User: A tryptophan on a helix, with an arginine two turns further along, marks the site on my target, an acylphosphatase from an unclassified Nocardioides. The binder is a nanobody.

Target sequence, possibly one domain of the protein: MSRAVEVKVSGEVQGVSFRWYAAQEAVRLELVGWIRNEPDGSVLGHFEGPTDAVEQMLAWCRDGSPSAHVSALAVRDVPLTDASDFRVDH

Starting nanobody: QVQLQESGGGLVQPGGSLRLSCAASGDVSNLALMGWYRQSPGKQRELVATIGRSGLKLHVYSVKGRFTISRENAKNAWYLQMNSLKPEDTGVYYCHALDEFYEESWGQGTQVTVSS

The predicted pose of the binder on its target:
């Protein structure tokens, strides 16, 4: 069963390589989608794939990269897409 | 335990090409990420590209369109094709693997030098 989520990660999450660590975990979990920095200092991600893999990705996001300090996650389900890769946006 | 060995580094002029190879041996059945990092003089080791078990690829911005990661499952090997090389690509390149239990393995490194 597949699931797609958008996740807003708040806290000290920019400038700590969060997007690159998250992208590596997403690739490890075989998830597709994207991740980007937001102007408000948060990181927004889209993760899509098997429900179990998406849940593991969300668990990873609660801790974040080694130097990150995650204060909040906001998660919403979104429609599945035709994505075929995972990319890091600007 | 997984052992990694790089090959294919060398000296090349700007605009040139090199192909790096990484051979994995040992307990390779559980590898989940296979990739390349590089370390330029005076800098930290940084991700260059990685490929997952399903073939999903990730390239950092500075190499996207110039470098391509690939793998050959039958040989437990992965490769980095480096085209349009620039002096800023100079550094020691390390192959890297992560298994499904988060155990990391690193190669010893291969030098890539891009200079006139």
């Amino acid at each position: 069963m597949s699931r797609a989520v958008e996740v807003k990660v708040s806290g000290e999450v920019q400038g700590v390589s969060f997007r690159w660590y998250a992208a590596q975990e997403a690739v490890r979990l075989e998830l597709v989608g994207w991740i980007r920095n937001e102007p408000d200092g948060s990181v927004l991600g889209h993760f899509e794939g098997p429900t179990d893999a998406v849940e593991q990705m969300l668990a990873w996001c609660r801790d974040g990269s080694p130097s990150a300090h995650v204060s909040a996650l906001a998660v919403r389900d979104v429609p599945l897409t035709d994505a075929s890769d995972f990319r890091v946006d600007h | 335990q997984v052992q990694l060995q790089e090959s294919g580094g060398g000296l090349v002029q700007p605009g040139g090409s090199l192909r790096l190879s990484c051979a994995a041996s040992g307990d390779v059945s559980n590898l989940a990420l296979m990739g390349w990092y590089r370390q330029s003089p005076g800098k930290q080791r940084e991700l260059v590209a990685t490929i997952g078990r399903s073939g999903l690829k990730l390239h950092v911005y500075s190499v996207k369109g110039r470098f391509t990661i690939s793998r050959e499952n039958a040989k437990n090997a992965w490769y980095l094709q480096m085209n349009s090389l620039k002096p800023e690509d100079t550094g020691v390149y390390y192959c890297h693997a992560l298994d499904e239990f988060y155990e990391e393995s690193w190669g010893q490194g291969t030098q890539v030098t891009v200079s006139s």

How do they meet?

Expert: All structures and binding changes here are computed by a model, not measured. Numbering is sequential along each chain, with no antibody scheme.

The nanobody's framework residues Y37, L47, V60 and Y61 meet target W20 and Q24, with Y61 also reaching target V88 to H90. L33 in CDR1 and Y102 in CDR3 flank target R28, while CDR2 stretches from the helix to target E30 and V32. This design is our baseline until a mutant improves on it.

User: What does G52L do to the nanobody?

Expert: It is predicted to bind more weakly. G52, in CDR2, only grazes target V27, and with leucine the model finds no reliable pose. There may be too little room for a large side chain.

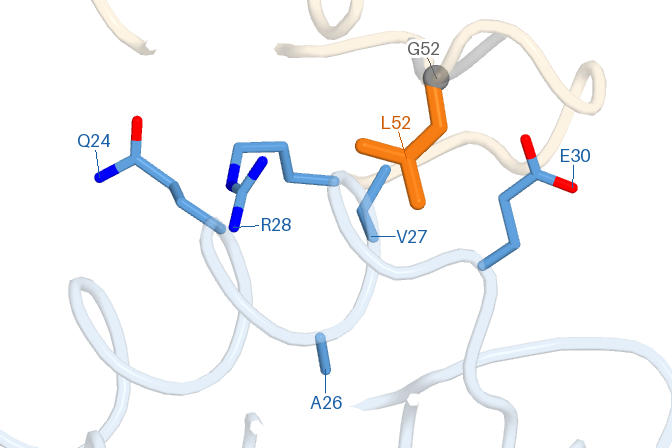
G52L overlaid on the baseline pose near V27 and E30, with the old residue gray, the new one orange and target residues blue. Each close-up shows one of several predicted models, with close polar atoms joined by dashes; the text counts only contacts that most of the models share.

User: And L58R?

Expert: This mutant is less likely to bind, by the model. L58 in CDR2 rests against target W20, A23 and Q24. Arginine brings a charge to that largely nonpolar patch, which may explain why no dependable pose emerges.

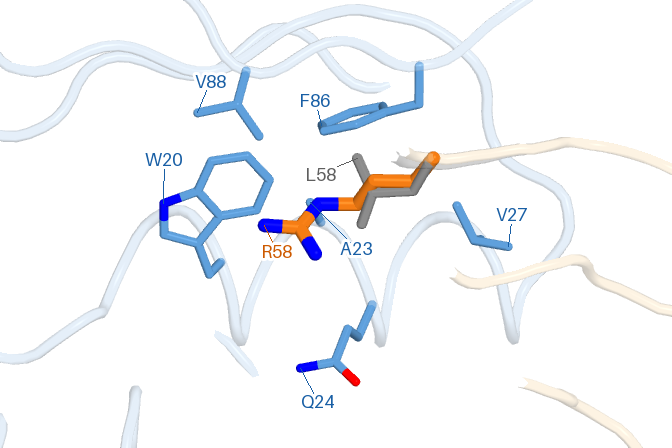
L58R overlaid on the baseline pose near target W20, A23 and Q24.

User: What about L56A/Y102S?

Expert: The pair is predicted to destabilize the complex, leaving its arrangement uncertain. In the baseline, L56 in CDR2 packs against target E30 and V32, and Y102 both packs and hydrogen-bonds with target E25 and R28. Both replacements remove contact surface, so either could be responsible.

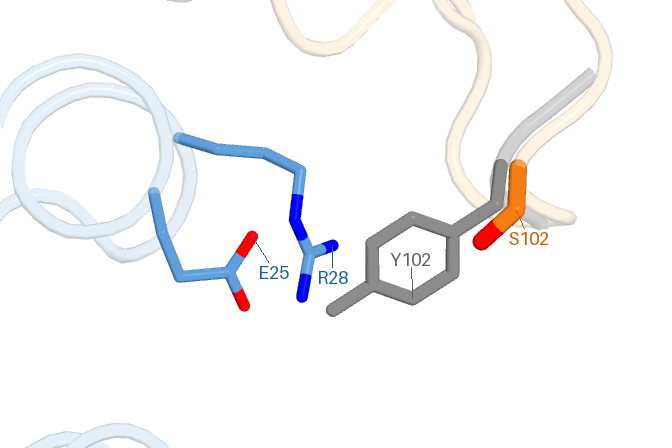
Y102S overlaid on the baseline pose beside target E25 and R28.

User: How does L56I fare?

Expert: It is predicted to bind more tightly and becomes the baseline. Isoleucine keeps leucine's contacts with target E30 and V32 and adds V27, L31 and D85. Next door, binder K57 gains a backbone-to-backbone hydrogen bond with target F86, although binder A32 and L58 lose packing against R28 and W20, respectively. Isoleucine branches nearer the backbone, which may help CDR2 settle against the target's strand.

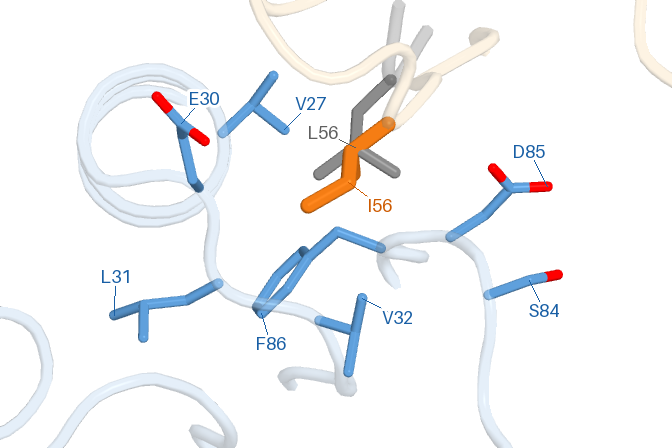
L56I among target V27, E30, L31, V32 and D85.

User: What happens with K57R?

Expert: Predicted binding is about the same, so lysine stays. Arginine preserves this CDR2 position's backbone hydrogen bonds with target D85 and F86 and adds a salt bridge to D85. A salt bridge near solvent often gains little, because both charges give up water to form it.

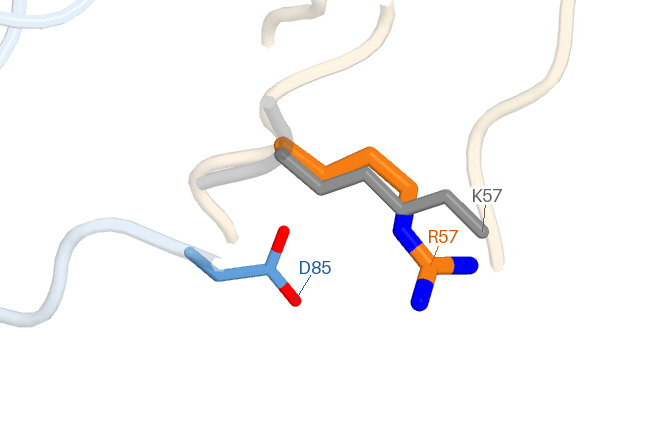
K57R beside target D85.

User: And R53Y/I56W?

Expert: That mutant is far less likely to bind, by the model, and has no trustworthy pose. R53 in CDR2 only brushes target E30, whereas I56 fits among several residues around V32. Tryptophan could overfill that space, but its effect cannot be separated from the tyrosine's.

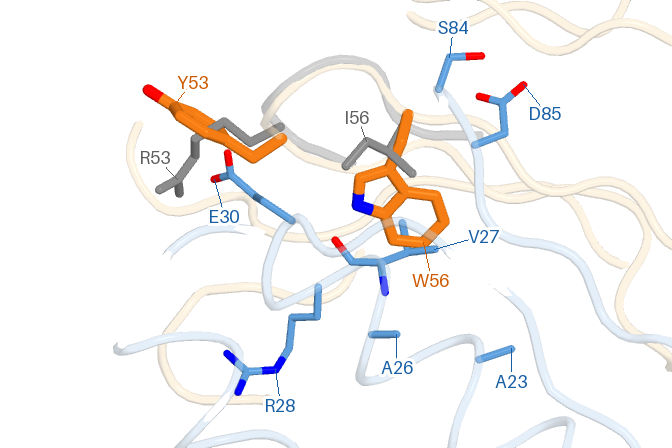
R53Y/I56W overlaid on the baseline pose near target V27, E30 and D85.

User: What does L98R change?

Expert: The predicted stability of the complex is essentially unchanged, and the baseline stands. L98 in CDR3 makes only glancing contact with target R28, and arginine merely trades this for a light touch on Q24.

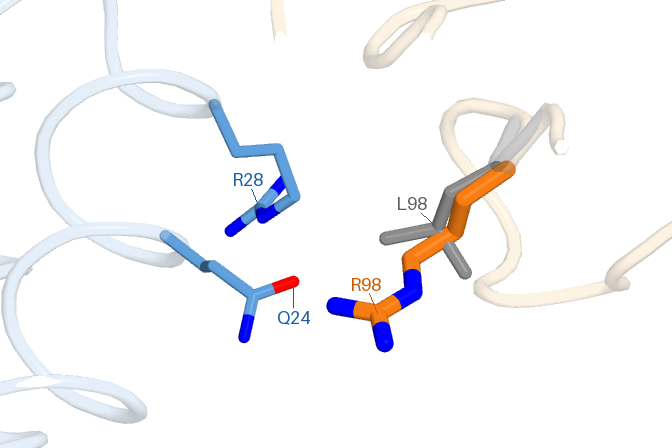
L98R near target Q24 and R28.

User: How about G52Y/Y102D?

Expert: Together they are predicted to destabilize the complex severely, with no credible pose. Tyrosine adds bulk where glycine skims target V27. Aspartate might seem to complement target R28, but it gives up the ring packed there and approaches the like-charged E25. Either mutation could be costly.

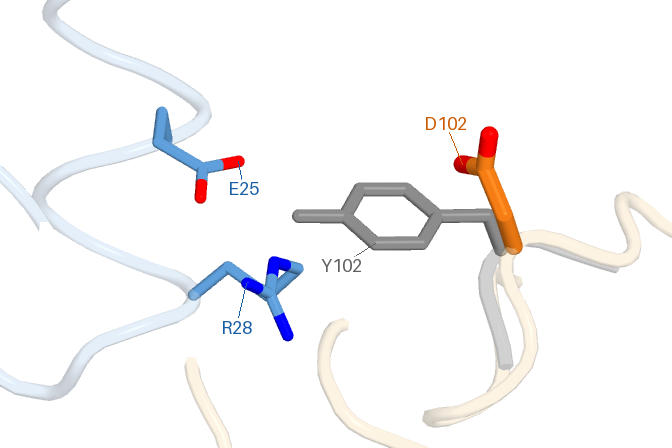
Y102D, from G52Y/Y102D, overlaid on the baseline pose beside target E25 and R28.

User: And I56N?

Expert: Binding is predicted to be much weaker. Asparagine is close to isoleucine in size but polar, and the model can no longer place the nanobody with confidence. The patch formed by target V27, L31 and V32 probably needs a hydrophobic partner.

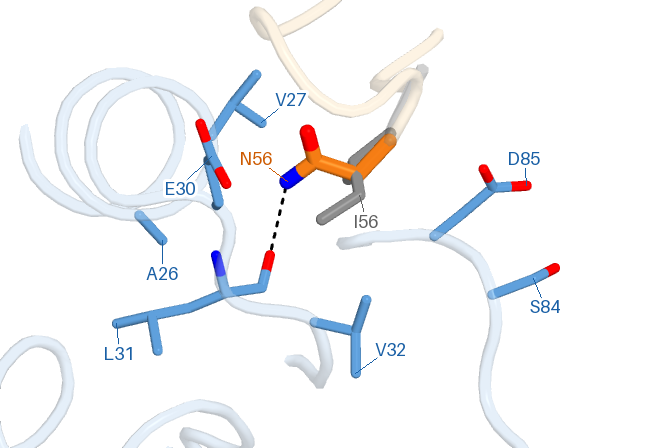
I56N near target V27, L31, V32 and D85.

User: What comes of G55Y/Y102D?

Expert: By the model, this pair is much less likely to bind, and its pose is unresolved. G55 in CDR2 hardly meets target D85, though glycine may allow a turn that tyrosine strains. The mutant also loses the Y102 ring beside target R28, so the cause is ambiguous.

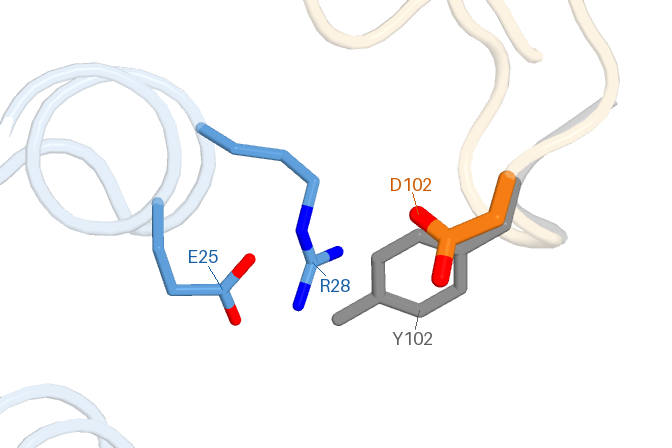
Y102D, from G55Y/Y102D, overlaid on the baseline pose beside target E25 and R28.

User: What about L33V/Y102I?

Expert: It is predicted to bind far more weakly, with no firm pose. Valine has less reach than L33, which lies against target Q24, V27 and R28. Isoleucine cannot make tyrosine's hydrogen bonds to target E25 and R28. Both sides of R28 change at once, so neither mutation can be singled out.

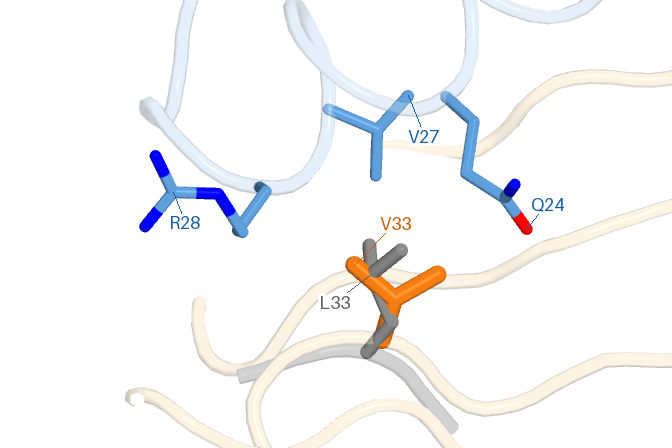
L33V beside target Q24, V27 and R28.

User: And K57W?

Expert: Tryptophan is predicted to destabilize the complex greatly, and no convincing pose remains. K57 bonds to target D85 and F86 through backbone, so those contacts alone don't explain the loss. Since arginine is tolerated, a flexible, positive side chain may suit the neighborhood of D85 better than a bulky ring.

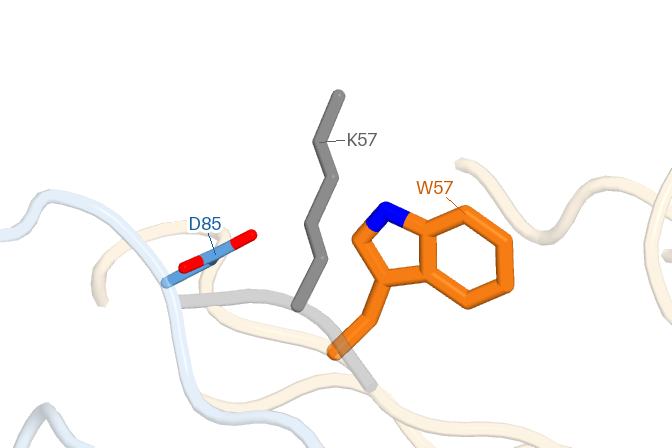
K57W beside target D85.

User: How does S54R/L58T do?

Expert: It is far less likely to bind, according to the model, which cannot settle on a pose. In baseline CDR2, S54 sits against target E30 and L58 against A23. Arginine could crowd E30 despite its opposite charge, or threonine could leave A23 poorly covered.

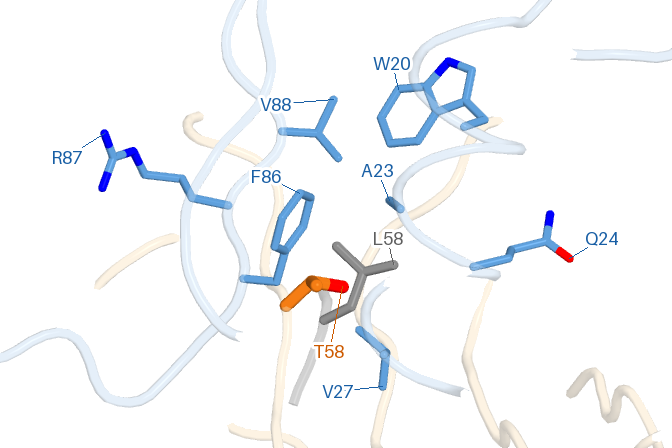
L58T near target W20, A23, V27 and F86.

User: What does G52Y do by itself?

Expert: It is predicted to bind much more weakly, again without a reliable pose. This mutation alone is therefore enough for a large loss, even with Y102 intact. As with leucine, the gap beside target V27 appears too narrow.

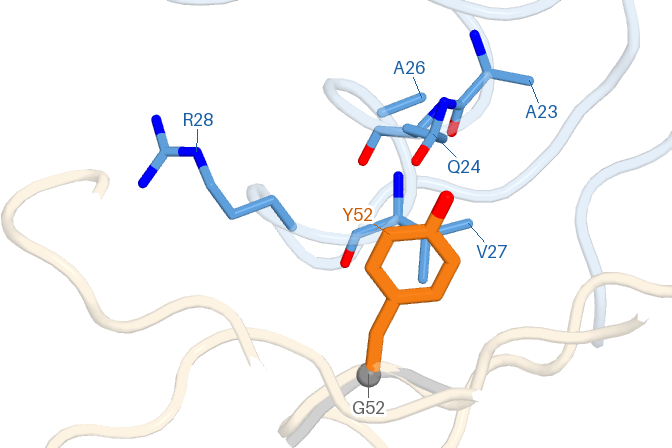
G52Y overlaid on the baseline pose near target Q24, V27 and R28.

User: And A32P/G52S?

Expert: This pair is predicted to stabilize the complex and joins L56I in the baseline. Proline in CDR1 touches target R28 as lightly as alanine does. S52 packs against target V27 and hydrogen-bonds to E30, and the backbones of binder R53 and S54 now bond to E30 too.

Binder L58 gains contact with V27, while S54, I56 and Y61 lose packing against target E30, L31 and W20, respectively. Serine seems small enough to fit while offering a hydroxyl, but proline may contribute by stiffening its loop, so the credit belongs to the pair.

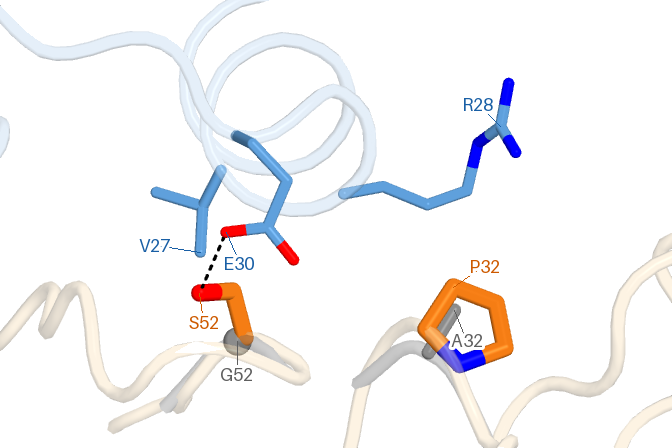
A32P/G52S with target V27, R28 and E30.

User: What about L98Q?

Expert: The mutant is predicted to bind more tightly, making it the new baseline. Where leucine only grazes target R28, glutamine hydrogen-bonds to it. The backbones of binder D99 and E100 also bond to R28, and Y102 regains packing against target E25, though I56 loses contact with V27. Glutamine's amide can accept a hydrogen bond from R28, unlike the leucine or arginine side chain, and this may draw CDR3 into place.

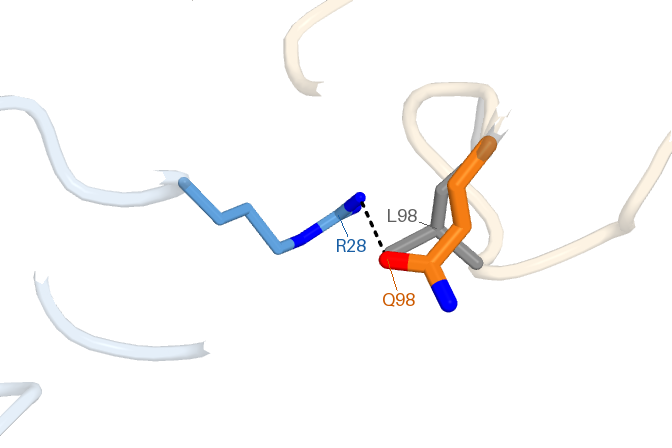
L98Q beside target R28.

User: And Y102N?

Expert: It is less likely to bind, by the model. Tyrosine's packing and hydrogen bonds with target E25 and R28 give way to a faint contact with R28. Binder Q98, D99 and E100 lose their bonds to R28 as well, suggesting that the ring supports the surrounding network.

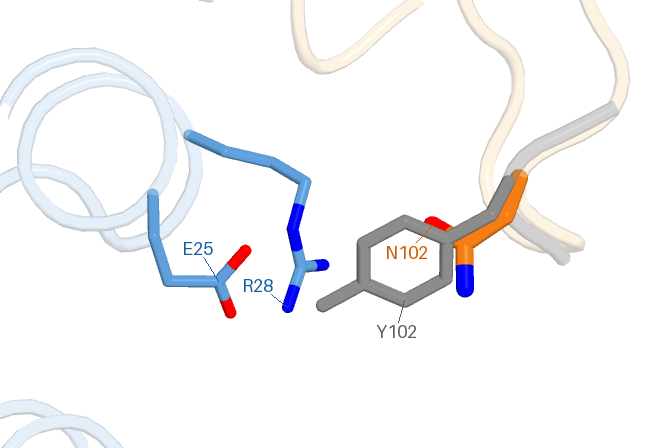
Y102N beside target E25 and R28.

User: What happens with R53I/Y102G?

Expert: The combination is predicted to destabilize the complex strongly. I53 keeps the backbone hydrogen bond to target E30, while G102 has no lasting contact with the target. Losing tyrosine is the likelier cause, given Y102N, but removing R53's positive charge near E30 may also matter.

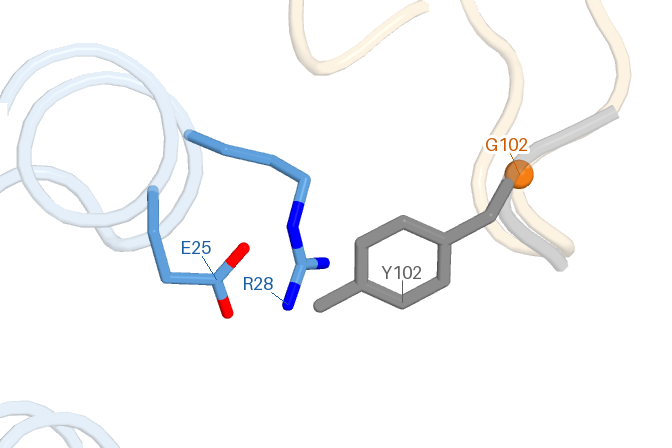
Y102G beside target E25 and R28.

User: Which design comes out best overall?

Expert: The one carrying A32P/G52S/L56I/L98Q. It is predicted to bind far more tightly than the starting nanobody, with a confidently modelled interface.

Its sequence: QVQLQESGGGLVQPGGSLRLSCAASGDVSNLPLMGWYRQSPGKQRELVATISRSGIKLHVYSVKGRFTISRENAKNAWYLQMNSLKPEDTGVYYCHAQDEFYEESWGQGTQVTVSS

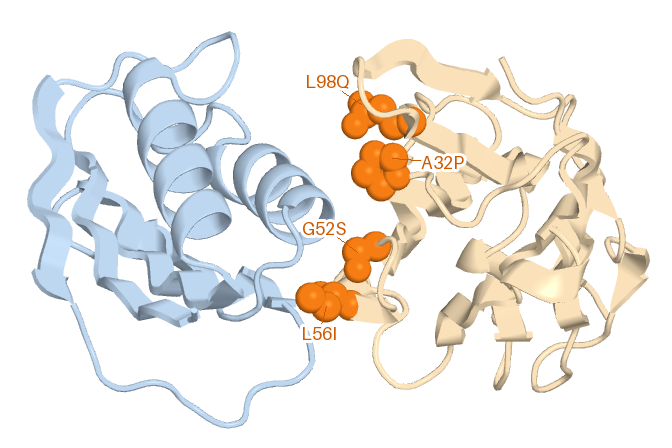
The whole final complex, with the target pale blue, the nanobody pale orange and side chains that differ from the start as orange spheres.

User: So what does this target want from a binder?

Expert: The predictions favor surrounding target R28 with packing and hydrogen-bond acceptors: glutamine at binder position 98, the backbone at 99 and 100, and tyrosine at 102, which also engages target E25. Binder P32 and L33 pack alongside.

Near target V27 and E30, they favor a small hydrogen-bonding residue at binder position 52, as in the serine introduced together with P32. Position 56 suits hydrophobic isoleucine against target V32, and position 57 accepts lysine or arginine while its backbone pairs with target F86. Leucine at 58 covers target A23, F86 and R87. The framework contacts with target W20 and Q24 persist, though no mutant probes them.

The predictions argue against bulk at binder position 52, polar asparagine at 56, tryptophan at 57, arginine at 58 and giving up the tyrosine at 102.